Scientist: The target is an EthD domain-containing protein from Talaromyces, possibly just one domain of it. Its site spans a helical face, a loop and a little of a strand. The binder is an 81-residue minibinder.

Target sequence: MPIQGLIIAYRKPGLSPAEFQTHYENNHVPILQRLAGDDFFLSHQRFYLSRGDGVPTPATIVLGGDQDFDYDALTIVTFKDKEHMDRFNAKTGSPEARQEIEADEERFVDRSKLKIVLFGDVKETVNEKV

Starting binder: SRELAELQSAERIIIKDHEGSKNMWGLMFESVLEADGDDDGDEEEKERRREEIREGYRAAREFYQRKLDAVRAEIAAAAAQ

Co-folded model of the target and the binder:
């Protein structure tokens, strides 16, 4: 049974949304891939808020307020099963791995606000007509 | 001072990282305990898995404790200035 988690990330003060996205895509994910090897997530999906061109660069909000969408990325991770997650966590939880991961996070994330949680149930309805 | 405030912020982040590490290793322990109860596996392999997780947990806890001790020493030095 797949296990999914949520990561909410805030850009490091002083970075633009574009700089934050570029670092996540080009630096951070490759570090995780290297450290985890074959035990990397089945999927690591990064959702970056759509933002206008103005200054400040607020999210494009359909409903809610700015404070409801103050994060910069929402990431959904997927493991095949509990054993896969355990292997990933053992590889990335060693002192050596944590040193590399946390140092890289310090380059682009406000780590005081970083949040990670596991989902209990994941339900999906698909439109089979499209 | 600005330096002291930055060190105190770093301390809070290390405390958070330490707690996250504890939670992560705790989930691994739960998996090992469930396998022991439900699985007719090799007893030598089960013991190796348990010991590997204990060693990893101990190493991770020592790692974060060293980081915390170091930043607290810097805070004490900065506060004395």
């Amino acid at each position: 049974m797949p296990i999914q988690g949520l990561i909410i990330a805030y850009r490091k003060p002083g970075l633009s949304p574009a700089e934050f996205q570029t670092h996540y895509e080009n630096n951070h994910v490759p570090i995780l891939q290297r450290l985890a090897g074959d035990d990397f997530f089945l999927s690591h999906q990064r959702f970056y808020l759509s933002r206008g061109d103005g200054v400040p660069t607020p999210a494009t909000i359909v409903l809610g307020g700015d404070q409801d969408f103050d994060y910069d990325a929402l990431t959904i991770v997927t493991f095949k099963d509990k054993e896969h997650m355990d292997r990933f966590n053992a590889k990335t939880g060693s002192p050596e791995a944590r040193q590399e991961i946390e140092a890289d996070e310090e380059r682009f994330v406000d780590r005081s606000k970083l949040k990670i949680v596991l989902f209990g149930d994941v339900k999906e309805t698909v439109n089979e007509k499209v | 001072s600005r330096e002291l405030a930055e060190l105190q912020s770093a301390e809070r982040i290390i405390i958070k990282d330490h707690e996250g590490s504890k939670n992560m290793w705790g989930l691994m322990f739960e998996s090992v305990l469930e396998a022991d109860g439900d699985d007719d596996g090799d007893e030598e392999e089960k013991e190796r898995r348990r010991e590997e997780i204990r060693e990893g947990y101990r190493a991770a806890r020592e790692f974060y404790q060293r980081k915390l001790d170091a930043v607290r020493a810097e805070i004490a030095a900065a506060a004395a200035q």

How do they meet?

Colleague: All the structures and binding effects here are computed predictions, with none measured in a laboratory. The binder's first helix runs from the target loop around R111 to the helical stretch from K82 to G93. Its second helix faces target P95, R98, Q99 and E102. Each trial is compared with the parent, meaning the best design so far.

Scientist: What happens with K16A, F63L and Y64W?

Colleague: That variant ranks far lower. In the parent, binder K16 hydrogen-bonds to the backbone of target R111, S112 and L114, while F63 rests on target P95 and Q99, and Y64 hydrogen-bonds to target E102. Alanine lacks the amine, leucine the ring and tryptophan the hydroxyl. No reliable pose emerges, so any of these losses could be responsible.

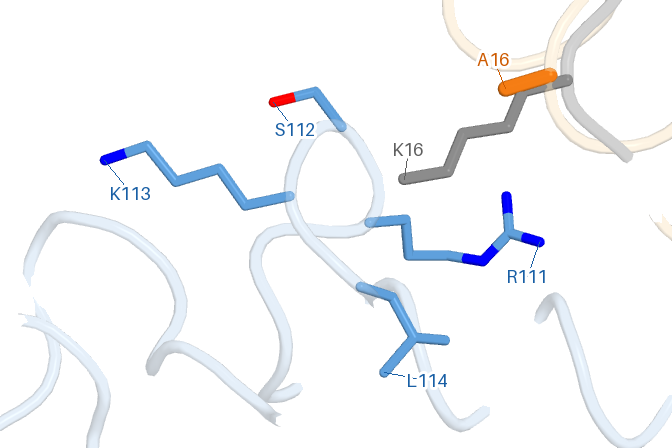
K16A beside target R111, S112, K113 and L114, with the old side chain gray, the new one orange and target residues blue. In every panel, a dashed line is a polar contact in that particular model; some don't hold up in repeat predictions, and the text doesn't count them.

Scientist: And K16L with M28K and F63L?

Colleague: It is expected to be a much weaker binder. Leucine cannot replace the lysine's hydrogen bonds to the target loop, and M28K puts a charge where the first helix lay against target D86, N89 and A90. Both are plausible costs, though the variant's placement is too uncertain to show new contacts.

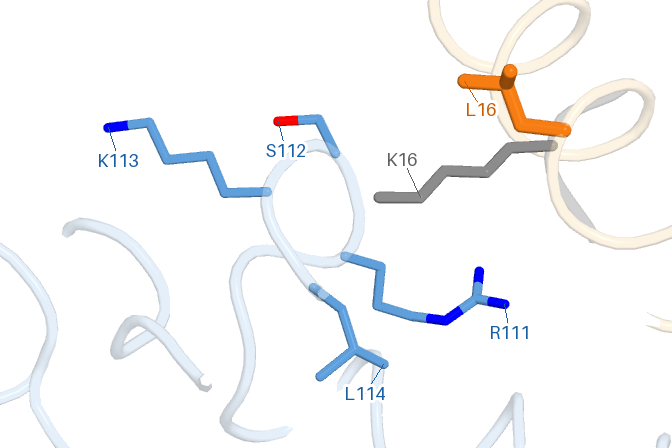
K16L overlaid on the parent's pose, near target R111, S112, K113 and L114.

Scientist: How about M28I, S31E and K67L?

Colleague: Together they are predicted to be strongly deleterious, with no dependable pose. Binder S31 hydrogen-bonds to target D86 in the parent, and a glutamate there may repel that acid. Leucine cannot keep the salt bridge from binder K67 to target E102, and branched isoleucine may fit less well than flexible methionine.

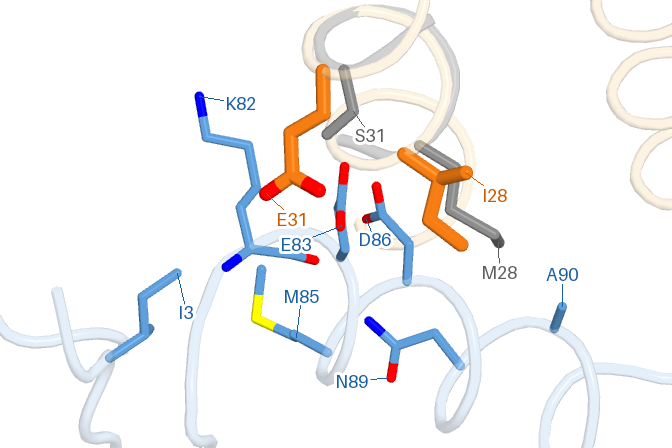
M28I and S31E overlaid on the parent's pose, with target residues including K82, D86, N89 and A90.

Scientist: What do M28Y, F63Y and K67R do?

Colleague: The design ranks lower. On the second helix, Y63 still covers target P95 and Q99, and R67 keeps the salt bridge to target E102. Binder Y28 touches target D86 and A90 but loses N89. That points tentatively to methionine's shape being useful, although the substitution is not tested alone.

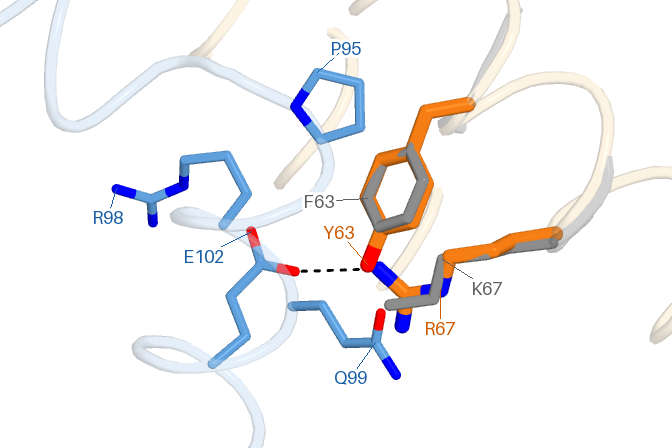
F63Y and K67R with target P95, R98, Q99 and E102.

Scientist: Suppose the substitutions are K46A, F63W and E74K?

Colleague: They are predicted to be neutral, so the starting design remains the parent. The broader ring of binder W63 keeps target P95 and Q99 and adds R98, suggesting room for a larger aromatic. Positions 46 and 74, also on the second helix, make no lasting target contact. Target K82 trades its salt bridge with binder E34 for a hydrogen bond to the backbone of binder L27.

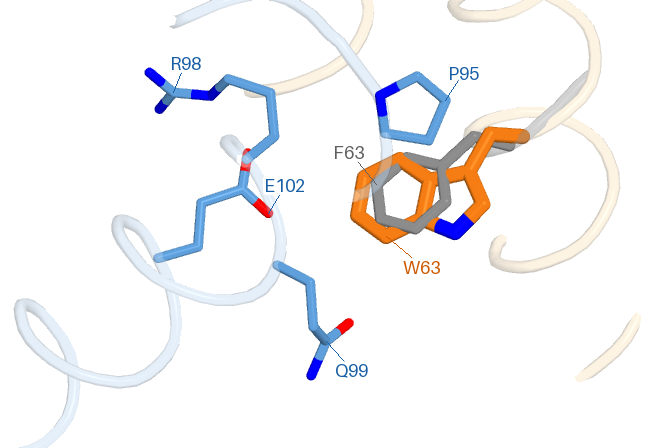
F63W beside target P95, R98, Q99 and E102.

Scientist: What about A10R, M24I and G37A?

Colleague: The modelled interface improves, and this becomes the parent. All three lie on the first helix. Binder I24 keeps methionine's contact with target N89 but loses G93, while positions 10 and 37 have no steady partner on the target. Binder D17 also stops pressing against target E102, a like charge. Alanine generally stabilizes a helix relative to glycine, which may help, but the contacts do not clearly explain the gain.

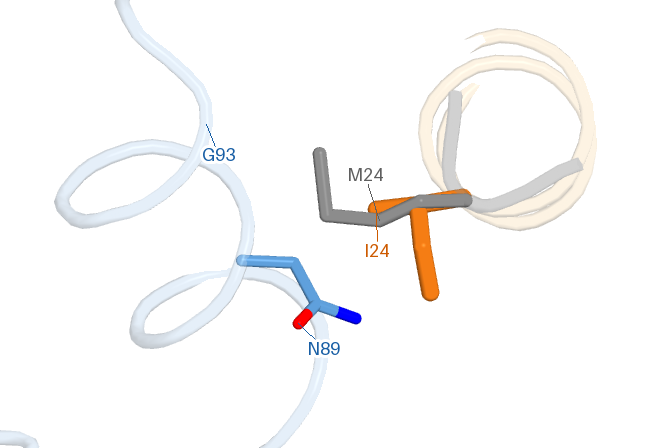
M24I with target N89 and G93.

Scientist: How does the trial with L27Q, F63A and Y64R go?

Colleague: It is expected to reduce affinity sharply, and no trustworthy pose results. Binder L27 only grazes target D86 and L118 in the parent, whereas the rings of F63 and Y64 cover target P95, R98, Q99 and E102. Removing both rings probably strips away much of the second helix's packing, and the new arginine could be repelled by target R98.

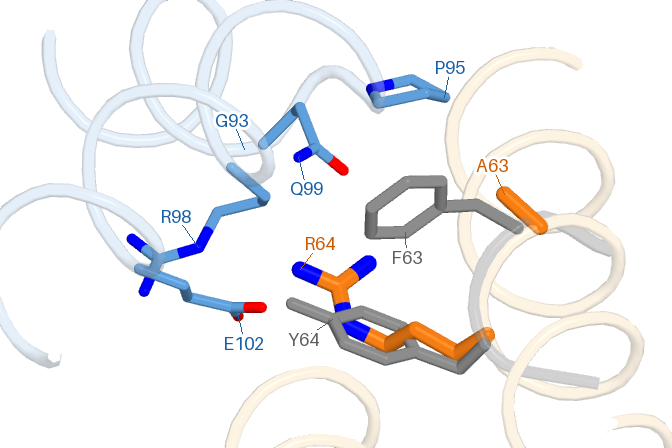
Y64R and F63A overlaid on the parent's pose, near target P95, R98, Q99 and E102.

Scientist: And I13Y, M28R and K67N?

Colleague: This variant ranks far lower and cannot be placed with confidence. Binder I13, on the first helix, sits against target R111 and S112, where tyrosine may be too bulky. Arginine replaces the nonpolar packing of binder M28 with a charged group, and asparagine cannot form a salt bridge to target E102. The separate costs are unknown.

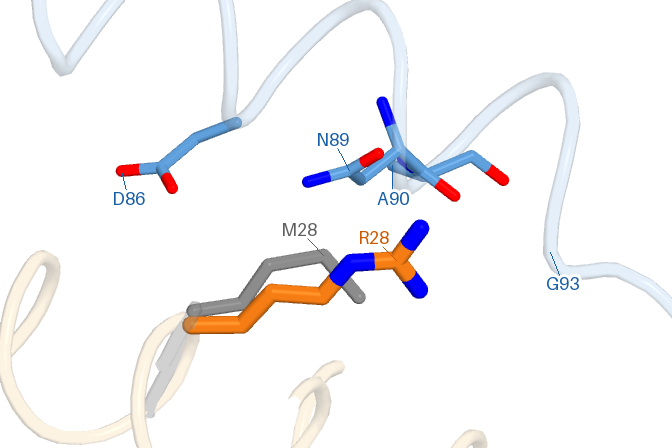
M28R overlaid on the parent's pose, beside target D86, N89, A90 and G93.

Scientist: What comes of E34D, A59S and K67L?

Colleague: The modelled interface deteriorates. Binder D34 gains a salt bridge with target K82, which glutamate hardly reached. On the second helix, however, S59 only brushes target P95 where alanine sat against it, and L67 loses the salt bridge to target E102. Binder D17 also returns to that acid. These changes seem to outweigh the new charge pair.

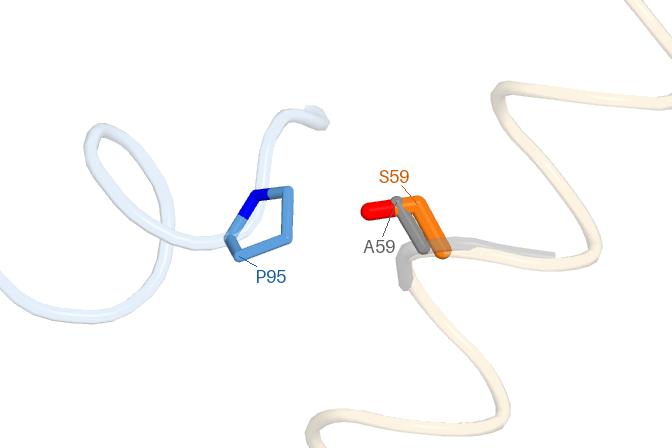
A59S next to target P95.

Scientist: What about S9K, K46I and I53V?

Colleague: They are expected to enhance affinity, and all three carry forward into the new parent. Binder K9, on the first helix, lightly touches target D110 and S112, where serine had no steady contact, so attraction to the aspartate may contribute. Positions 46 and 53 make no lasting target contact and might act through the binder's own structure. The backbone of binder L27 gains a hydrogen bond to target K82, but that also appeared in a neutral trial, so the cause stays open.

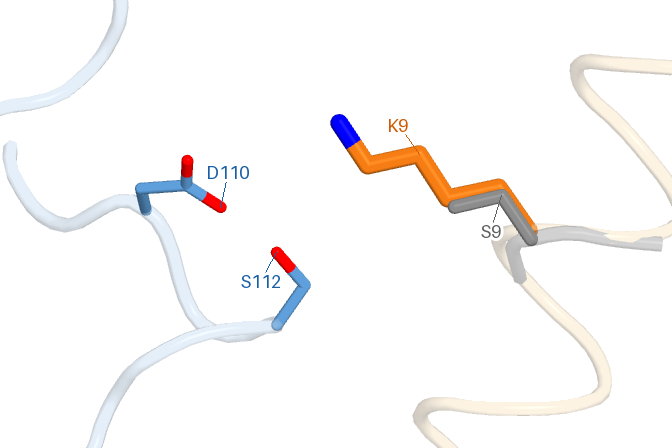
S9K with target D110 and S112.

Scientist: How do L27M, D38N and E74K fare?

Colleague: The ranking is about the same, and the parent stays. Binder M27 reaches L118 on the target strand, in place of the backbone hydrogen bond to target K82, which may be an even exchange. Binder positions 38, in the loop, and 74 have no regular target contact before or after.

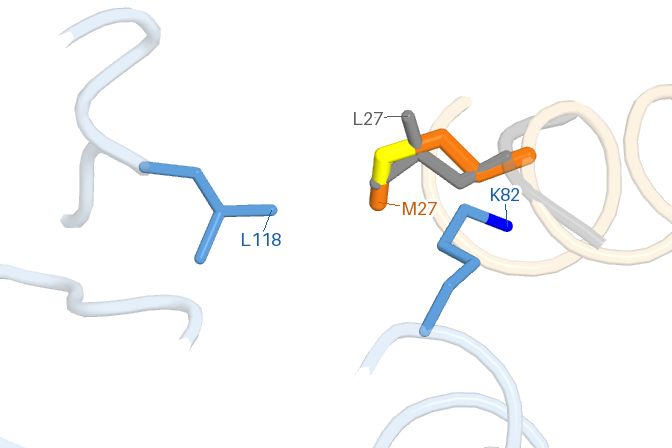
L27M beside target K82 and L118.

Scientist: And M28V, S31W and R49K?

Colleague: That is expected to be a much weaker binder. The short valine loses target N89, as tyrosine did at this position. Binder S31 hydrogen-bonds to target K82 and D86 in this parent, while W31 bonds to target E83 instead and leans on E83 and D86. Binder K49 loses arginine's faint touch on target D86. Although binder W25 gains contact with target A90, the original methionine and small serine appear to suit this helix better.

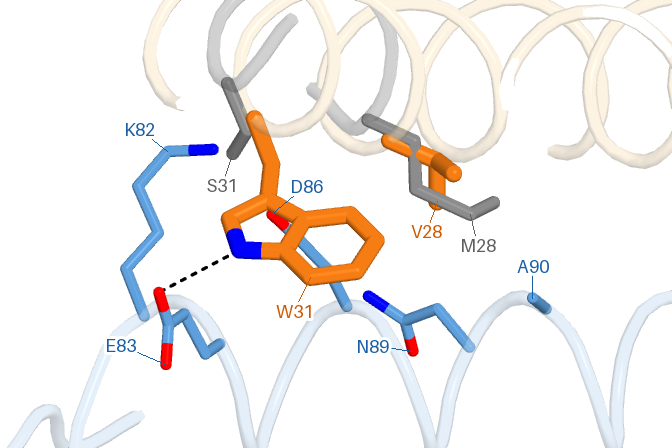
M28V and S31W with target K82, E83, D86, N89 and A90.

Scientist: What is the result of I13H, K16Y and W25Y?

Colleague: The set is predicted to be strongly deleterious. Binder H13 keeps target S112 but loses R111. Y16 touches target S112, yet of the lysine's backbone hydrogen bonds it retains only that to L114. A lysine amine can donate to several carbonyls at once, which probably suits this loop. Binder Y25 swaps packing on target G93 for a hydrogen bond to its backbone. Farther along, target K82 exchanges its bonds with binder L27 and S31 for a salt bridge to E34, so the effects are not purely local.

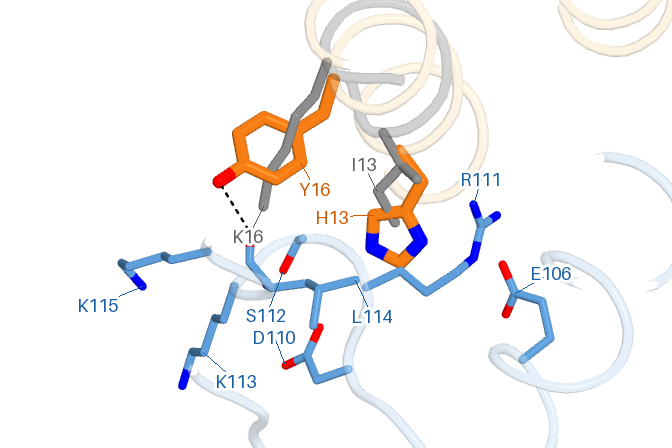
K16Y and I13H with target residues including R111, S112 and L114.

Scientist: Where do R49W, A60L and F63R leave the design?

Colleague: It ranks far lower, despite added contacts. Binder R63 still lies against target P95, R98 and Q99, and adds a hydrogen bond to Q99 and a salt bridge to E102. Binder L60 reaches target R98, where alanine skimmed G93 and P95, and W49 loses a marginal contact with target D86. The contacts do not explain the drop. Perhaps leucine crowds a close approach between helices, or arginine is costly to bury.

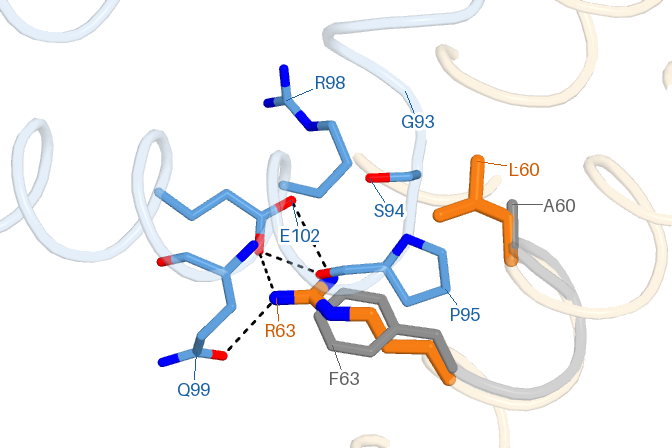
F63R and A60L near target G93, P95, R98, Q99 and E102.

Scientist: What about I13M, S31V and R49Q?

Colleague: The modelled interface deteriorates greatly. Binder M13 holds target R111 but loses S112. V31 touches target K82 but has no hydroxyl to bond with K82 or D86, which may leave those charges less well satisfied. Binder Q49 no longer brushes target D86, and W25 comes off target G93. Several losses could be adding up.

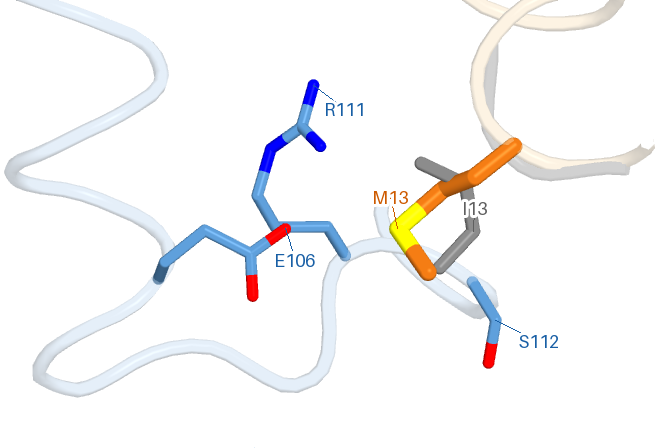
I13M beside target E106, R111 and S112.

Scientist: And G26A, D39G and R50K?

Colleague: They are predicted to be neutral and are not kept. They sit in the binder's first helix, loop and second helix respectively, with no persistent target contact in either form. Replacing a helical glycine with alanine evidently does not guarantee a gain.

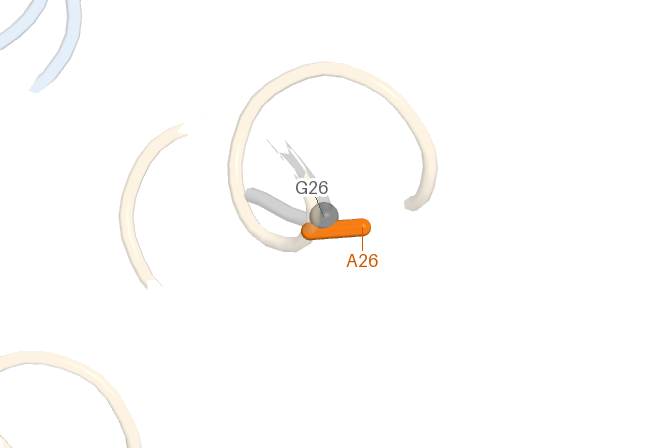
G26A, with no target residue near enough to be drawn.

Scientist: What happens with I13W, I24T and Y64N?

Colleague: They are expected to reduce affinity greatly. Binder W13 keeps target R111 and S112 and adds E106, but nearby K16 loses its bond to the backbone of target R111. Binder T24 still meets target N89. N64 loses all of tyrosine's packing and hydrogen bonding with target R98 and E102, probably because it is too short. That is a likely cost, though not an isolated one.

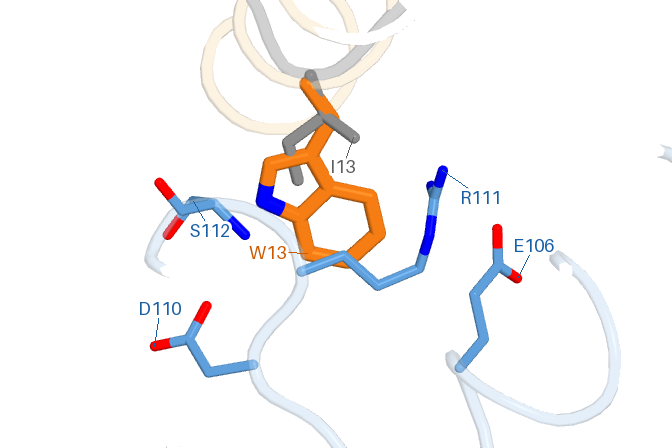
I13W with target E106, D110, R111 and S112.

Scientist: Which design is best overall?

Colleague: The one carrying S9K, A10R, M24I, G37A, K46I and I53V. It ranks far higher than the start, and its interface is predicted with confidence.

Final binder: SRELAELQKRERIIIKDHEGSKNIWGLMFESVLEADADDDGDEEEIERRREEVREGYRAAREFYQRKLDAVRAEIAAAAAQ

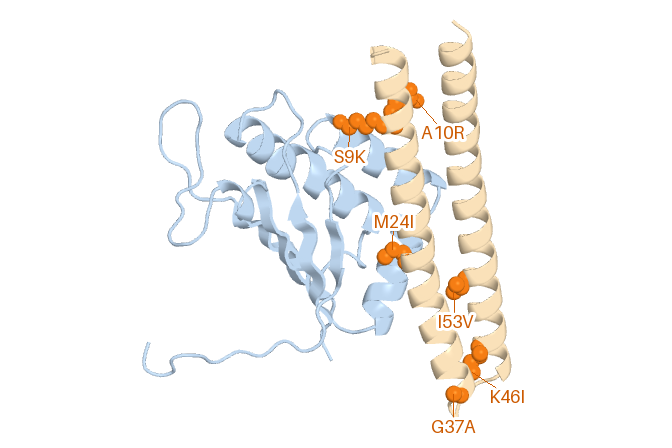
The whole final complex, with the target pale blue, the binder pale orange and side chains that differ from the start as orange spheres.

Scientist: So what does this target want from a binder?

Colleague: On the binder's first helix, the predictions favor a compact hydrophobic I13 against target R111 and S112, a lysine at 16 bonding to that loop's backbone, and retention of D17's salt bridge with target R111. Binder I24, W25 and a flexible, nonpolar M28 cover the target helix from D86 to G93, while a small hydroxyl at 31 serves target K82 and D86. On the second helix, they favor small residues at 59 and 60, an aromatic ring at 63 over target P95, tyrosine at 64 for target R98 and E102, and a positive charge at 67 for E102.

They disfavor designs that replace K16, put charge or a different shape at 28, enlarge 31, or remove the rings at 63 and 64. Because substitutions come in groups, these preferences are inferences. The predicted gains come with that core largely intact and with changes mostly at or beyond its edges.